# Interface replacements in an Fv against a Xanthomonas TIR domain-containing protein

The starting design is an antibody Fv modelled against a helix and neighbouring loops of a Xanthomonas TIR domain-containing protein.

Starting design: VH: DVQLVESGGGLVQPGGSRKLSCAASGFTFSDYYMHWVRQAPEKGLEWVAYIDPGSNMKYYADTVKGRFTISRDNPKNTLFLQMTSLRSEDTAMYYCARSEMGTKGSSLAMDVWGAGTTVTVSS VL: DIQLTQSPASLAVSLGQRVTISCRASESVSFSYSKLLQWYQQKPGQPPKLLIYAASKLQSGVPARFSGSGSGTDFSLNIHPVEEDDIAMYFCQQSFIPLFTFGGGTKLEIK

Target: MTKKRAFISFDYHHDEGAKTMLAGQAKLPDSPFDFKDNSVDEHLTGDWQEKVKRRMDNVDVVIVLCGQHTHTAMGVAAELRIAKEKNKPYFLLAAYSDKTCTKPTSASETDKLYNWTWDNLKILIGGGR

Predicted starting complex, target first:
Amino acid sequence: MTKKRAFISFDYHHDEGAKTMLAGQAKLPDSPFDFKDNSVDEHLTGDWQEKVKRRMDNVDVVIVLCGQHTHTAMGVAAELRIAKEKNKPYFLLAAYSDKTCTKPTSASETDKLYNWTWDNLKILIGGGR
Amino acid sequence: DVQLVESGGGLVQPGGSRKLSCAASGFTFSDYYMHWVRQAPEKGLEWVAYIDPGSNMKYYADTVKGRFTISRDNPKNTLFLQMTSLRSEDTAMYYCARSEMGTKGSSLAMDVWGAGTTVTVSS
Amino acid sequence: DIQLTQSPASLAVSLGQRVTISCRASESVSFSYSKLLQWYQQKPGQPPKLLIYAASKLQSGVPARFSGSGSGTDFSLNIHPVEEDDIAMYFCQQSFIPLFTFGGGTKLEIK
């Protein structure tokens, strides 16, 4: 299985732990994806959306980690919008199994929020929906 | 008040099976990642497995993969480790421990441990 | 799997002295702003006790004479001044890559 290059979009105010755990999972030998890039530290500069666009050119898929407050994370909403504009494959992944997770405001009604399981990750990275 | 109590250890023959339990009290069990960690006599610590709050993610050390199964019963505040095909090198004190994503600076630190239960695999 | 190498394997010091225990990871356990390295103390006959999390953050109830530092692949636990209650095994542990791992341990004794 060829590993896919992934961009992780996440709410850096609340969900850094979930992003870190997903990035650690990417390093497992049987992982279907490589952690390539993520949202985060450039949201504080004036040209951050252009940097995100360039980073997305270098990935095969966008993983949107959805936590309890993702509906208020304007950076995540913008990153998903950029992914849609670039026709990048993406999926929404629930960061917590024991908490209500929310979608970014740029998600459509047809965007499913998937449970974070190893089986789901393999299917989703491979293009299954 | 926060407490973890392991049980189910004892003497077992090679190739045998054993199921360990860990009873949790004094906290909301369903909010926590749970771990099993073992320590062979006069040896260091070896992480064995963990399970997320919803049982969506389970991970095992290579030394036990395929032989051990971690599970939890959240309504009963209980963590389990089902062990099969036991070997002499599985002889150890088995601890359960809890951790929480994001609380300890995203570290998943194991902040509460039980006192352990001993499994001895001997012919 | 990340290997954690602790040094020294054992040491003996006088009361009041400073102890530094090293932990080296085979790959970085620092990611973004997170340092996914813990320190545990284990006294004879007891379960491990969390001392330091996120490389440098002191767990509640742990004396201030314990401190942690480091990033990337190199981390240290410092004890100053050493007291008799500190006779124990000390373990580092990483929580970045699943299949979490512990260091081999460091035994601290008082001369």
């Amino acid at each position: 299985m060829t590993k896919k290059r992934a961009f992780i979009s996440f709410d850096y105010h609340h969900d850094e732990g979930a992003k870190t755990m997903l990035a650690g999972q990417a390093k497992l030998p049987d992982s279907p994806f490589d952690f390539k890039d993520n949202s985060v530290d450039e949201h504080l500069t004036g040209d951050w959306q252009e940097k995100v666009k360039r980073r997305m050119d270098n990935v095969d898929v966008v993983i949107v980690l959805c936590g309890q407050h993702t509906h208020t994370a304007m950076g995540v909403a913008a990153e998903l919008r950029i992914a849609k504009e670039k026709n990048k494959p993406y999926f929404l992944l629930a960061a917590y199994s024991d908490k209500t997770c929310t979608k970014p405001t740029s998600a459509s009604e047809t965007d499913k929020l998937y449970n974070w399981t190893w089986d789901n990750l393999k299917i989703l990275i491979g293009g299954g929906r | 008040d926060v407490q973890l109590v392991e049980s189910g250890g004892g003497l077992v023959q090679p190739g045998g099976s054993r199921k360990l339990s860990c009873a949790a009290s004094g906290f909301t069990f369903s909010d926590y990642y749970m771990h099993w960690v073992r320590q062979a006599p006069e040896k260091g610590l070896e992480w064995v497995a963990y399970i997320d709050p919803g049982s969506n993610m389970k991970y095992y050390a290579d030394t036990v993969k395929g032989r051990f199964t971690i599970s939890r019963d959240n309504p009963k505040n209980t963590l389990f480790l089902q062990m099969t095909s036991l070997r002499s090198e599985d002889t150890a004190m088995y601890y359960c421990a809890r951790s929480e994503m994001g609380t300890k600076g995203s570290s998943l630190a194991m902040d509460v441990w039980g006192a352990g239960t001993t499994v001895t695999v001997s012919s | 799997d990340i290997q954690l190498t602790q040094s020294p394997a054992s040491l003996a010091v006088s009361l009041g002295q400073r102890v530094t225990i090293s932990c080296r990871a085979s790959e970085s356990v620092s990611f973004s702003y997170s340092k996914l390295l813990q320190w545990y103390q284990q006294k004879p006959g007891q379960p491990p006790k969390l001392l330091i999390y996120a490389a440098s953050k002191l767990q509640s109830g742990v004396p201030a004479r314990f401190s942690g530092s480091g990033s990337g692949t190199d981390f240290s636990l410092n004890i100053h001044p050493v007291e008799e209650d500190d006779i124990a095994m000390y373990f580092c542990q990483q929580s970045f890559i699943p299949l979490f791992t512990f260091g081999g341990g460091t035994k601290l004794e008082i001369k």

Numbering is sequential along each chain. Binder residues are marked VH or VL; all others are the target's.

VL CDR-L1 and CDR-L3 lie along the target from K19 to L28. VH CDR-H3 covers G17, A18, M21 and Y96, while CDR-H2 hydrogen-bonds to Q25 and S97 and reaches W116 and T117. All structures and effects come from calculation, not experiment. Each mutant is compared with the reference, the best design so far.

## VL I97 to L

Replacing I with L at VL position 97 is predicted to impair binding. Both isomers rest against K27 from CDR-L3, and VL F31 gains contact with D37, so the contacts do not explain the loss.

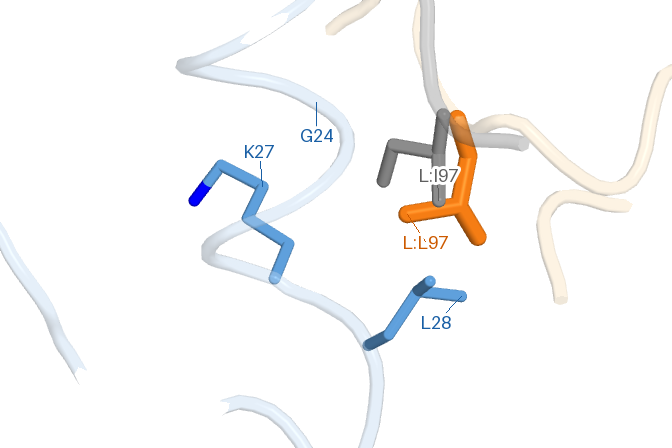
VL I to L at position 97 near target G24, K27 and L28, with the old side chain gray, the new orange and target residues blue. Throughout, dashed lines are the polar contacts of just the one model drawn; the text follows the consensus of the predictions, so the two can differ.

## VH M57 to L

M to L at VH position 57 is expected to enhance affinity. Methionine in this CDR-H2 position contacts W116; leucine adds T117, and VH N56 gains contact with S97. The branched side chain may fit this surface more closely. This mutant becomes the reference.

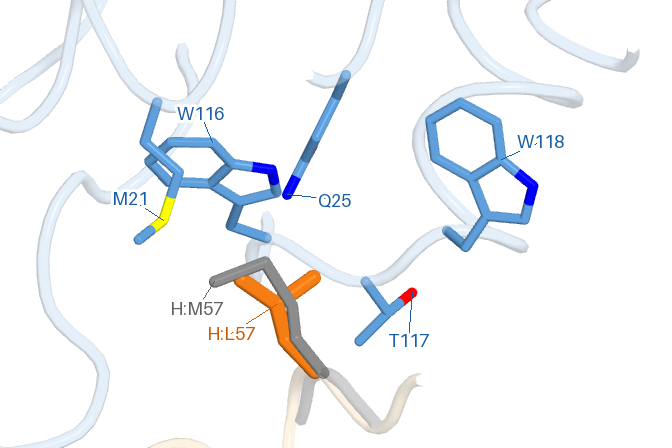
VH M to L at position 57, beside target W116 and T117.

## VH L57 to I, VH K104 to H, VL L36 to Y

Combining L to I at VH position 57, K to H at VH 104 and L to Y at VL 36 is strongly disfavored by the calculation. In the reference, VH L57 meets W116 and T117, VH K104 grazes Y12, H13 and E16, and VL L36 brushes T20. The mutant cannot be placed reliably, and no single replacement can be blamed.

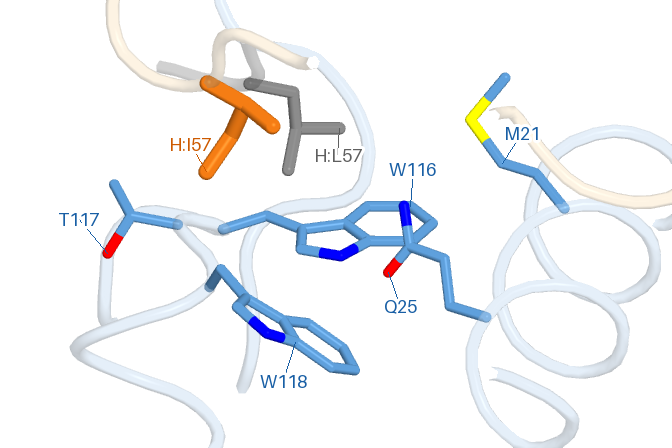
VH L to I at position 57, overlaid on the reference pose near target W116 and T117.

## VL F96 to Y

F to Y at VL position 96 is predicted to be highly deleterious. The CDR-L3 phenylalanine lies against T20, A23, G24 and K27; tyrosine yields no dependable binding mode. This helix face may have no room or polar partner for the hydroxyl.

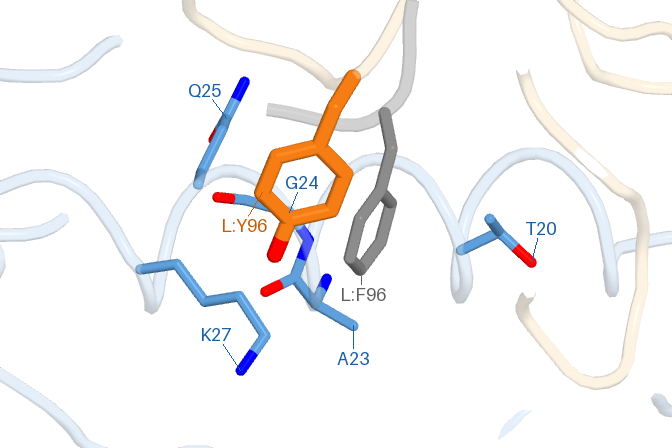
VL F to Y at position 96, overlaid on the reference pose near target T20, A23, G24 and K27.

## VL F96 to R

The calculation strongly disfavors F to R at VL position 96. The complex becomes uncertain. Arginine removes the ring from the helix face and would probably bring positive charge near K27.

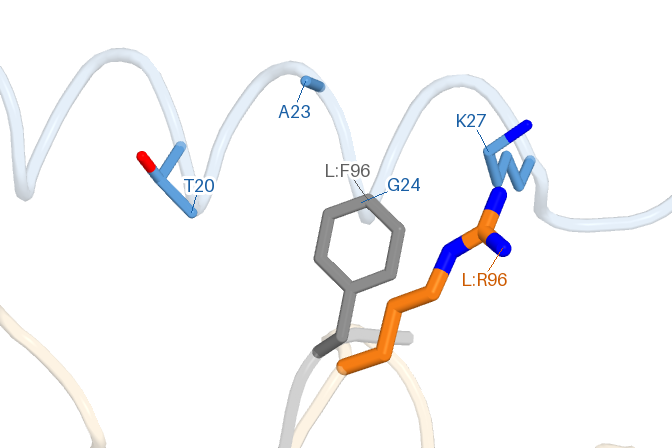
VL F to R at position 96, overlaid on the reference pose near target T20 and K27.

## VH Y33 to G

Y to G at VH position 33 is expected to reduce affinity sharply. This CDR-H1 tyrosine leans on M21, and without it the Fv has no well-defined placement. Glycine plausibly leaves a cavity and loosens the loop.

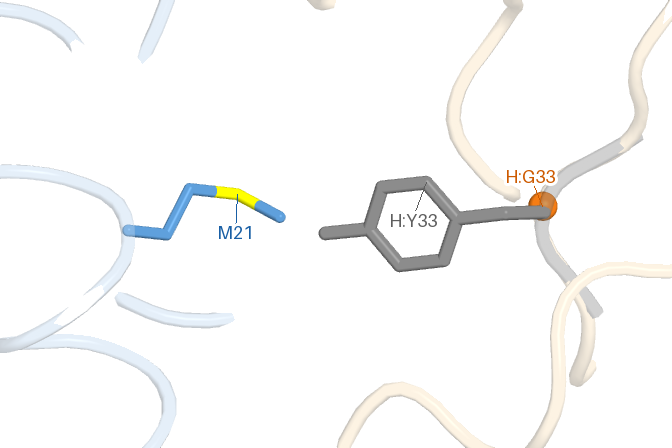
VH Y to G at position 33, overlaid on the reference pose near target M21.

## VH L57 to M, VH E100 to P, VL P98 to F

Together, L to M at VH position 57, E to P at VH 100 and P to F at VL 98 are predicted to impair binding severely. No reliable complex emerges. Methionine merely restores the starting residue, so suspicion falls on the others. VH E100 has no stable target contact, but proline could distort CDR-H3, while VL P98 sits directly against G24, Q25 and L28.

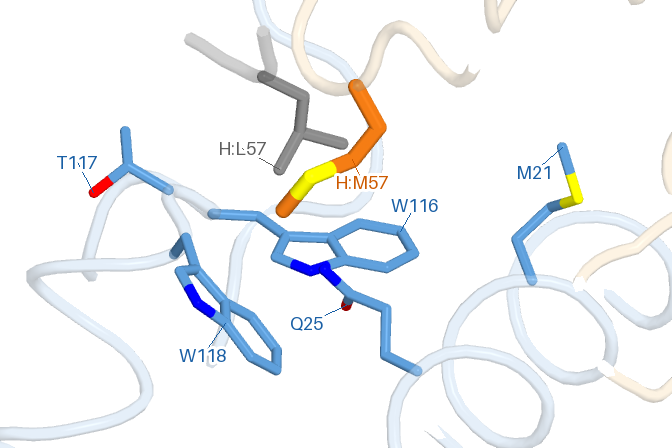
VH L to M at position 57, beside target W116 and T117.

## VL F96 to M

A large reduction in affinity is expected from F to M at VL position 96. Methionine is hydrophobic, yet leaves the binding mode unresolved, suggesting that the surface around A23 and G24 needs the flat ring itself.

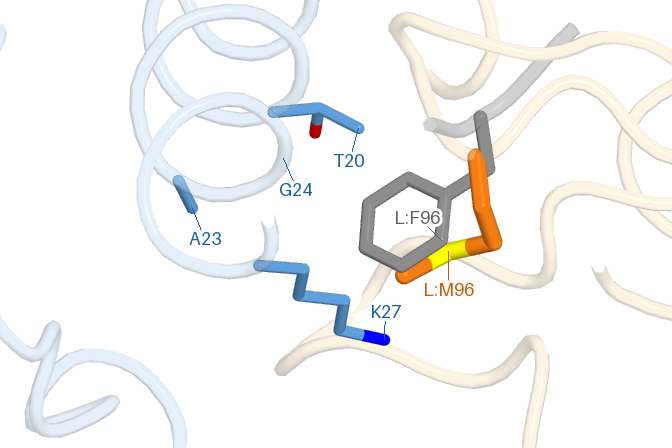
VL F to M at position 96, with target T20, A23, G24 and K27.

## VL P98 to Y

P to Y at VL position 98 is heavily disfavored by the calculation. Proline nestles against G24, Q25 and L28, whereas tyrosine gives no trustworthy placement. It may be too bulky or fail to preserve the shape of CDR-L3.

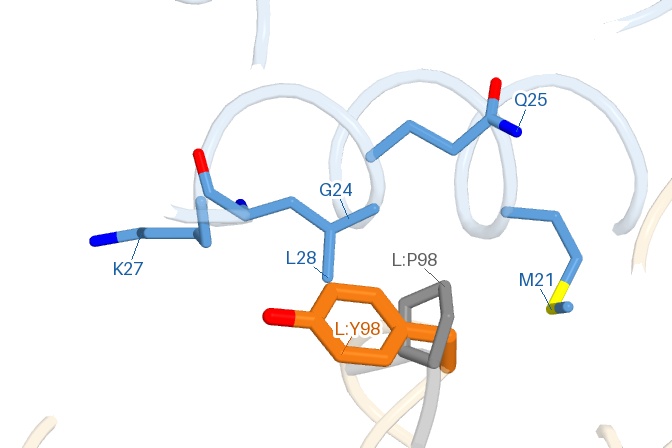
VL P to Y at position 98, facing target G24, Q25 and L28.

## VH D31 to N, VL I97 to L, VL L99 to Y

The mutant with D to N at VH position 31, I to L at VL 97 and L to Y at VL 99 is predicted to be very deleterious. Its contacts cannot be established. Asparagine would remove a like charge near D98, but any relief is apparently outweighed. VL L97, beside K27, is already disfavored alone, and tyrosine adds bulk where VL L99 only skims L28.

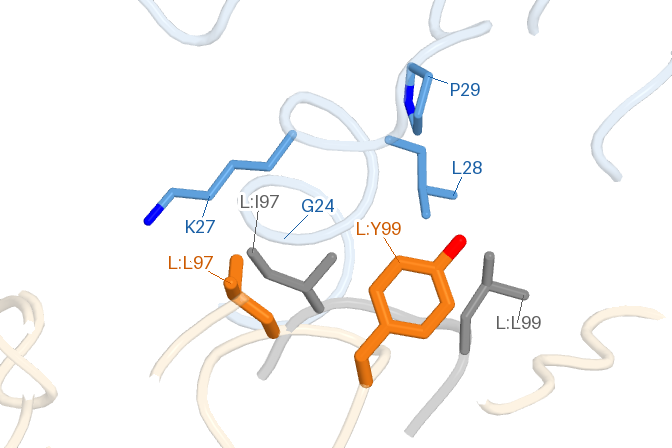
VL I to L at position 97 and L to Y at 99, near target K27 and L28.

## VH M101 to F

M to F at VH position 101 is predicted to improve binding. Both side chains contact G17, A18, M21 and Y96 from CDR-H3. With the partners unchanged, the gain may come from a rigid ring filling this largely nonpolar patch more fully. The replacement joins the reference.

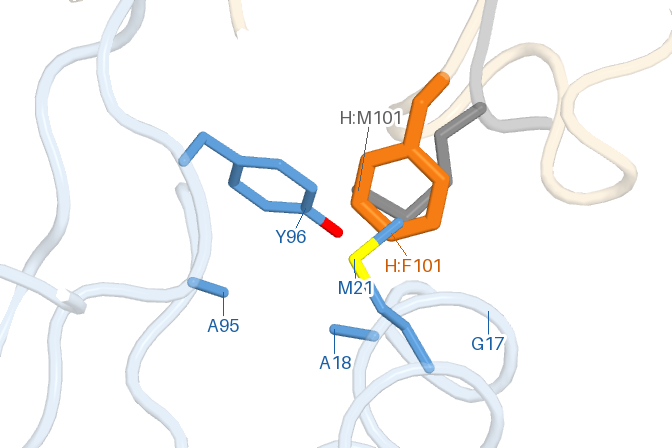
VH M to F at position 101, among target G17, A18, M21 and Y96.

## VH G54 to Y, VH L57 to Y, VL F96 to D

Severely impaired binding is predicted for G to Y at VH position 54, L to Y at VH 57 and F to D at VL 96 together. The Fv's position becomes uncertain. The tyrosines could disturb the backbone hydrogen bond from VH G54 to S97 and the fit at W116 and T117. Aspartate might suffice alone, given the other results at VL 96.

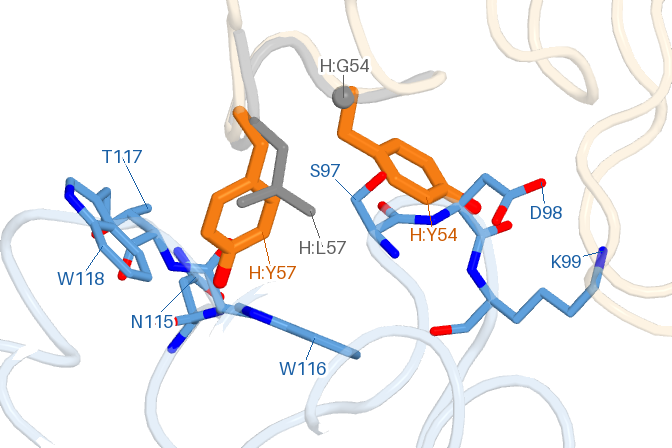
VH G to Y at position 54 and L to Y at 57, overlaid on the reference pose near target S97, W116 and T117.

## VL Y33 to L

Y to L at VL position 33 is predicted to be neutral. The CDR-L1 tyrosine grazes E16, and leucine only brushes Y12 and E16, consistent with a peripheral site. The reference keeps tyrosine.

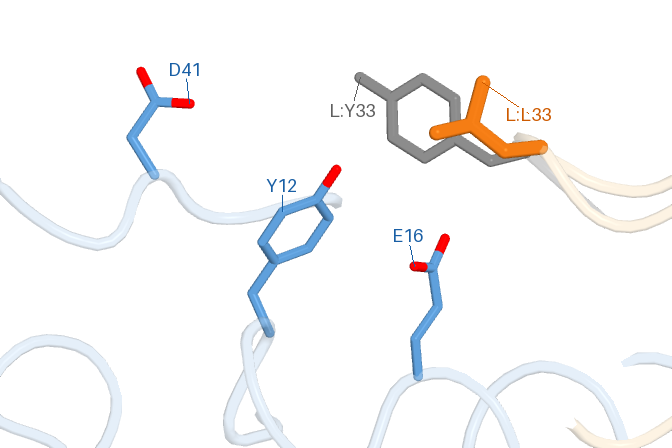
VL Y to L at position 33, near target Y12 and E16.

## VH Y59 to T, VH T103 to E, VL S32 to E

Jointly, Y to T at VH position 59, T to E at VH 103 and S to E at VL 32 are predicted to be beneficial. VL E32 turns a hydrogen bond with K19 into a salt bridge. Where VH T103 skims H14, D15 and Y96, glutamate rests against H14 and hydrogen-bonds to H69.

There are apparent costs. The glutamates approach the like charges of E16 and D15, respectively. VH T59 gives up tyrosine's hydrogen bond to Q25 and its packing against Q25 and L28, and only grazes W118. The new polar contacts may outweigh these losses, but no mutant separates the effects. All three replacements enter the reference.

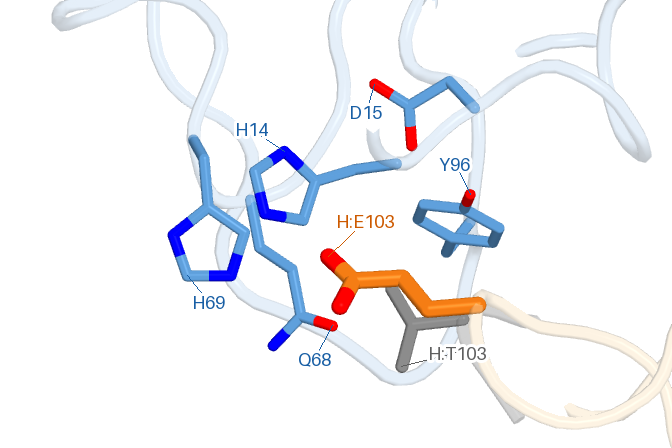
VH T to E at position 103, near target H14, D15 and H69.

## VL P98 to L

P to L at VL position 98 is expected to reduce affinity greatly. Leucine keeps Q25 and reaches M21 but loses G24 and L28. As with the aromatic replacements, the loss of proline's compact shape or backbone constraint may be responsible.

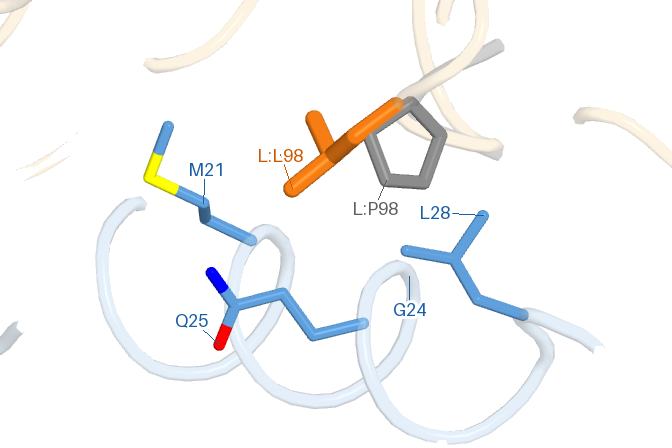
VL P to L at position 98, with target M21, G24, Q25 and L28.

## VH Y50 to S, VL F31 to I, VL F96 to R

Y to S at VH position 50, with F to I at VL 31 and F to R at VL 96, is strongly disfavored by the calculation. No convincing complex results. VH Y50 has only marginal contact with Q25, but VL F31 covers K19, T20, A23 and F35. Since VL R96 is very unfavorable alone, the other replacements cannot be judged.

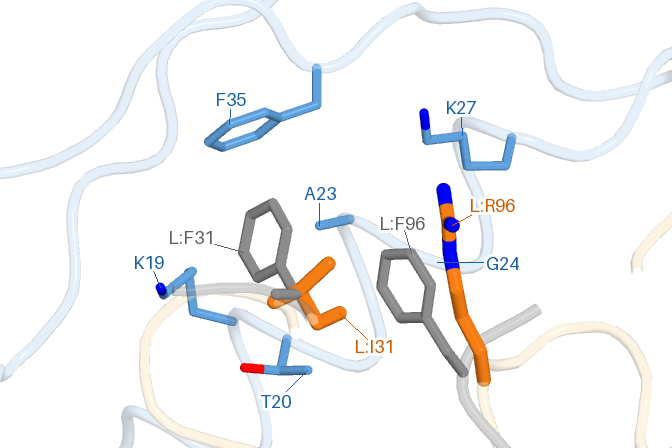
VL F to I at position 31 and F to R at 96, overlaid on the reference pose near target K19, A23, K27 and F35.

## The final design and what the target favors

The best design carries VH L57, T59, F101 and E103 with VL E32. It is predicted to bind far better than the start, through a confidently modelled interface.

Final design: VH: DVQLVESGGGLVQPGGSRKLSCAASGFTFSDYYMHWVRQAPEKGLEWVAYIDPGSNLKTYADTVKGRFTISRDNPKNTLFLQMTSLRSEDTAMYYCARSEFGEKGSSLAMDVWGAGTTVTVSS VL: DIQLTQSPASLAVSLGQRVTISCRASESVSFEYSKLLQWYQQKPGQPPKLLIYAASKLQSGVPARFSGSGSGTDFSLNIHPVEEDDIAMYFCQQSFIPLFTFGGGTKLEIK

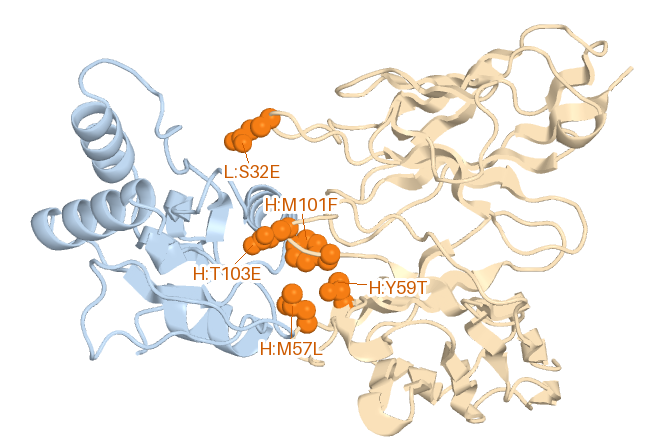
The final complex, with the target pale blue, the binder pale orange and side chains differing from the start as orange spheres.

The predictions favor close, nonpolar coverage of the target helix: phenylalanine at VL 96 over A23 and G24, proline at VL 98 against G24, Q25 and L28, and aromatic rings at VH 33 and VH 101 around M21. Isoleucine is preferred to leucine at VL 97, and leucine to methionine at VH 57. The final design also retains VL F31 on the helix and the hydrogen bonds from VH D52 and VH G54 to S97, though none is tested alone.

Glutamates facing K19 and H69 are favored as part of a set with VH T59, while VL 33 tolerates leucine. The calculations argue most clearly against replacing VL F96, even conservatively, putting larger side chains at VL 98, or stripping the side chain from VH 33.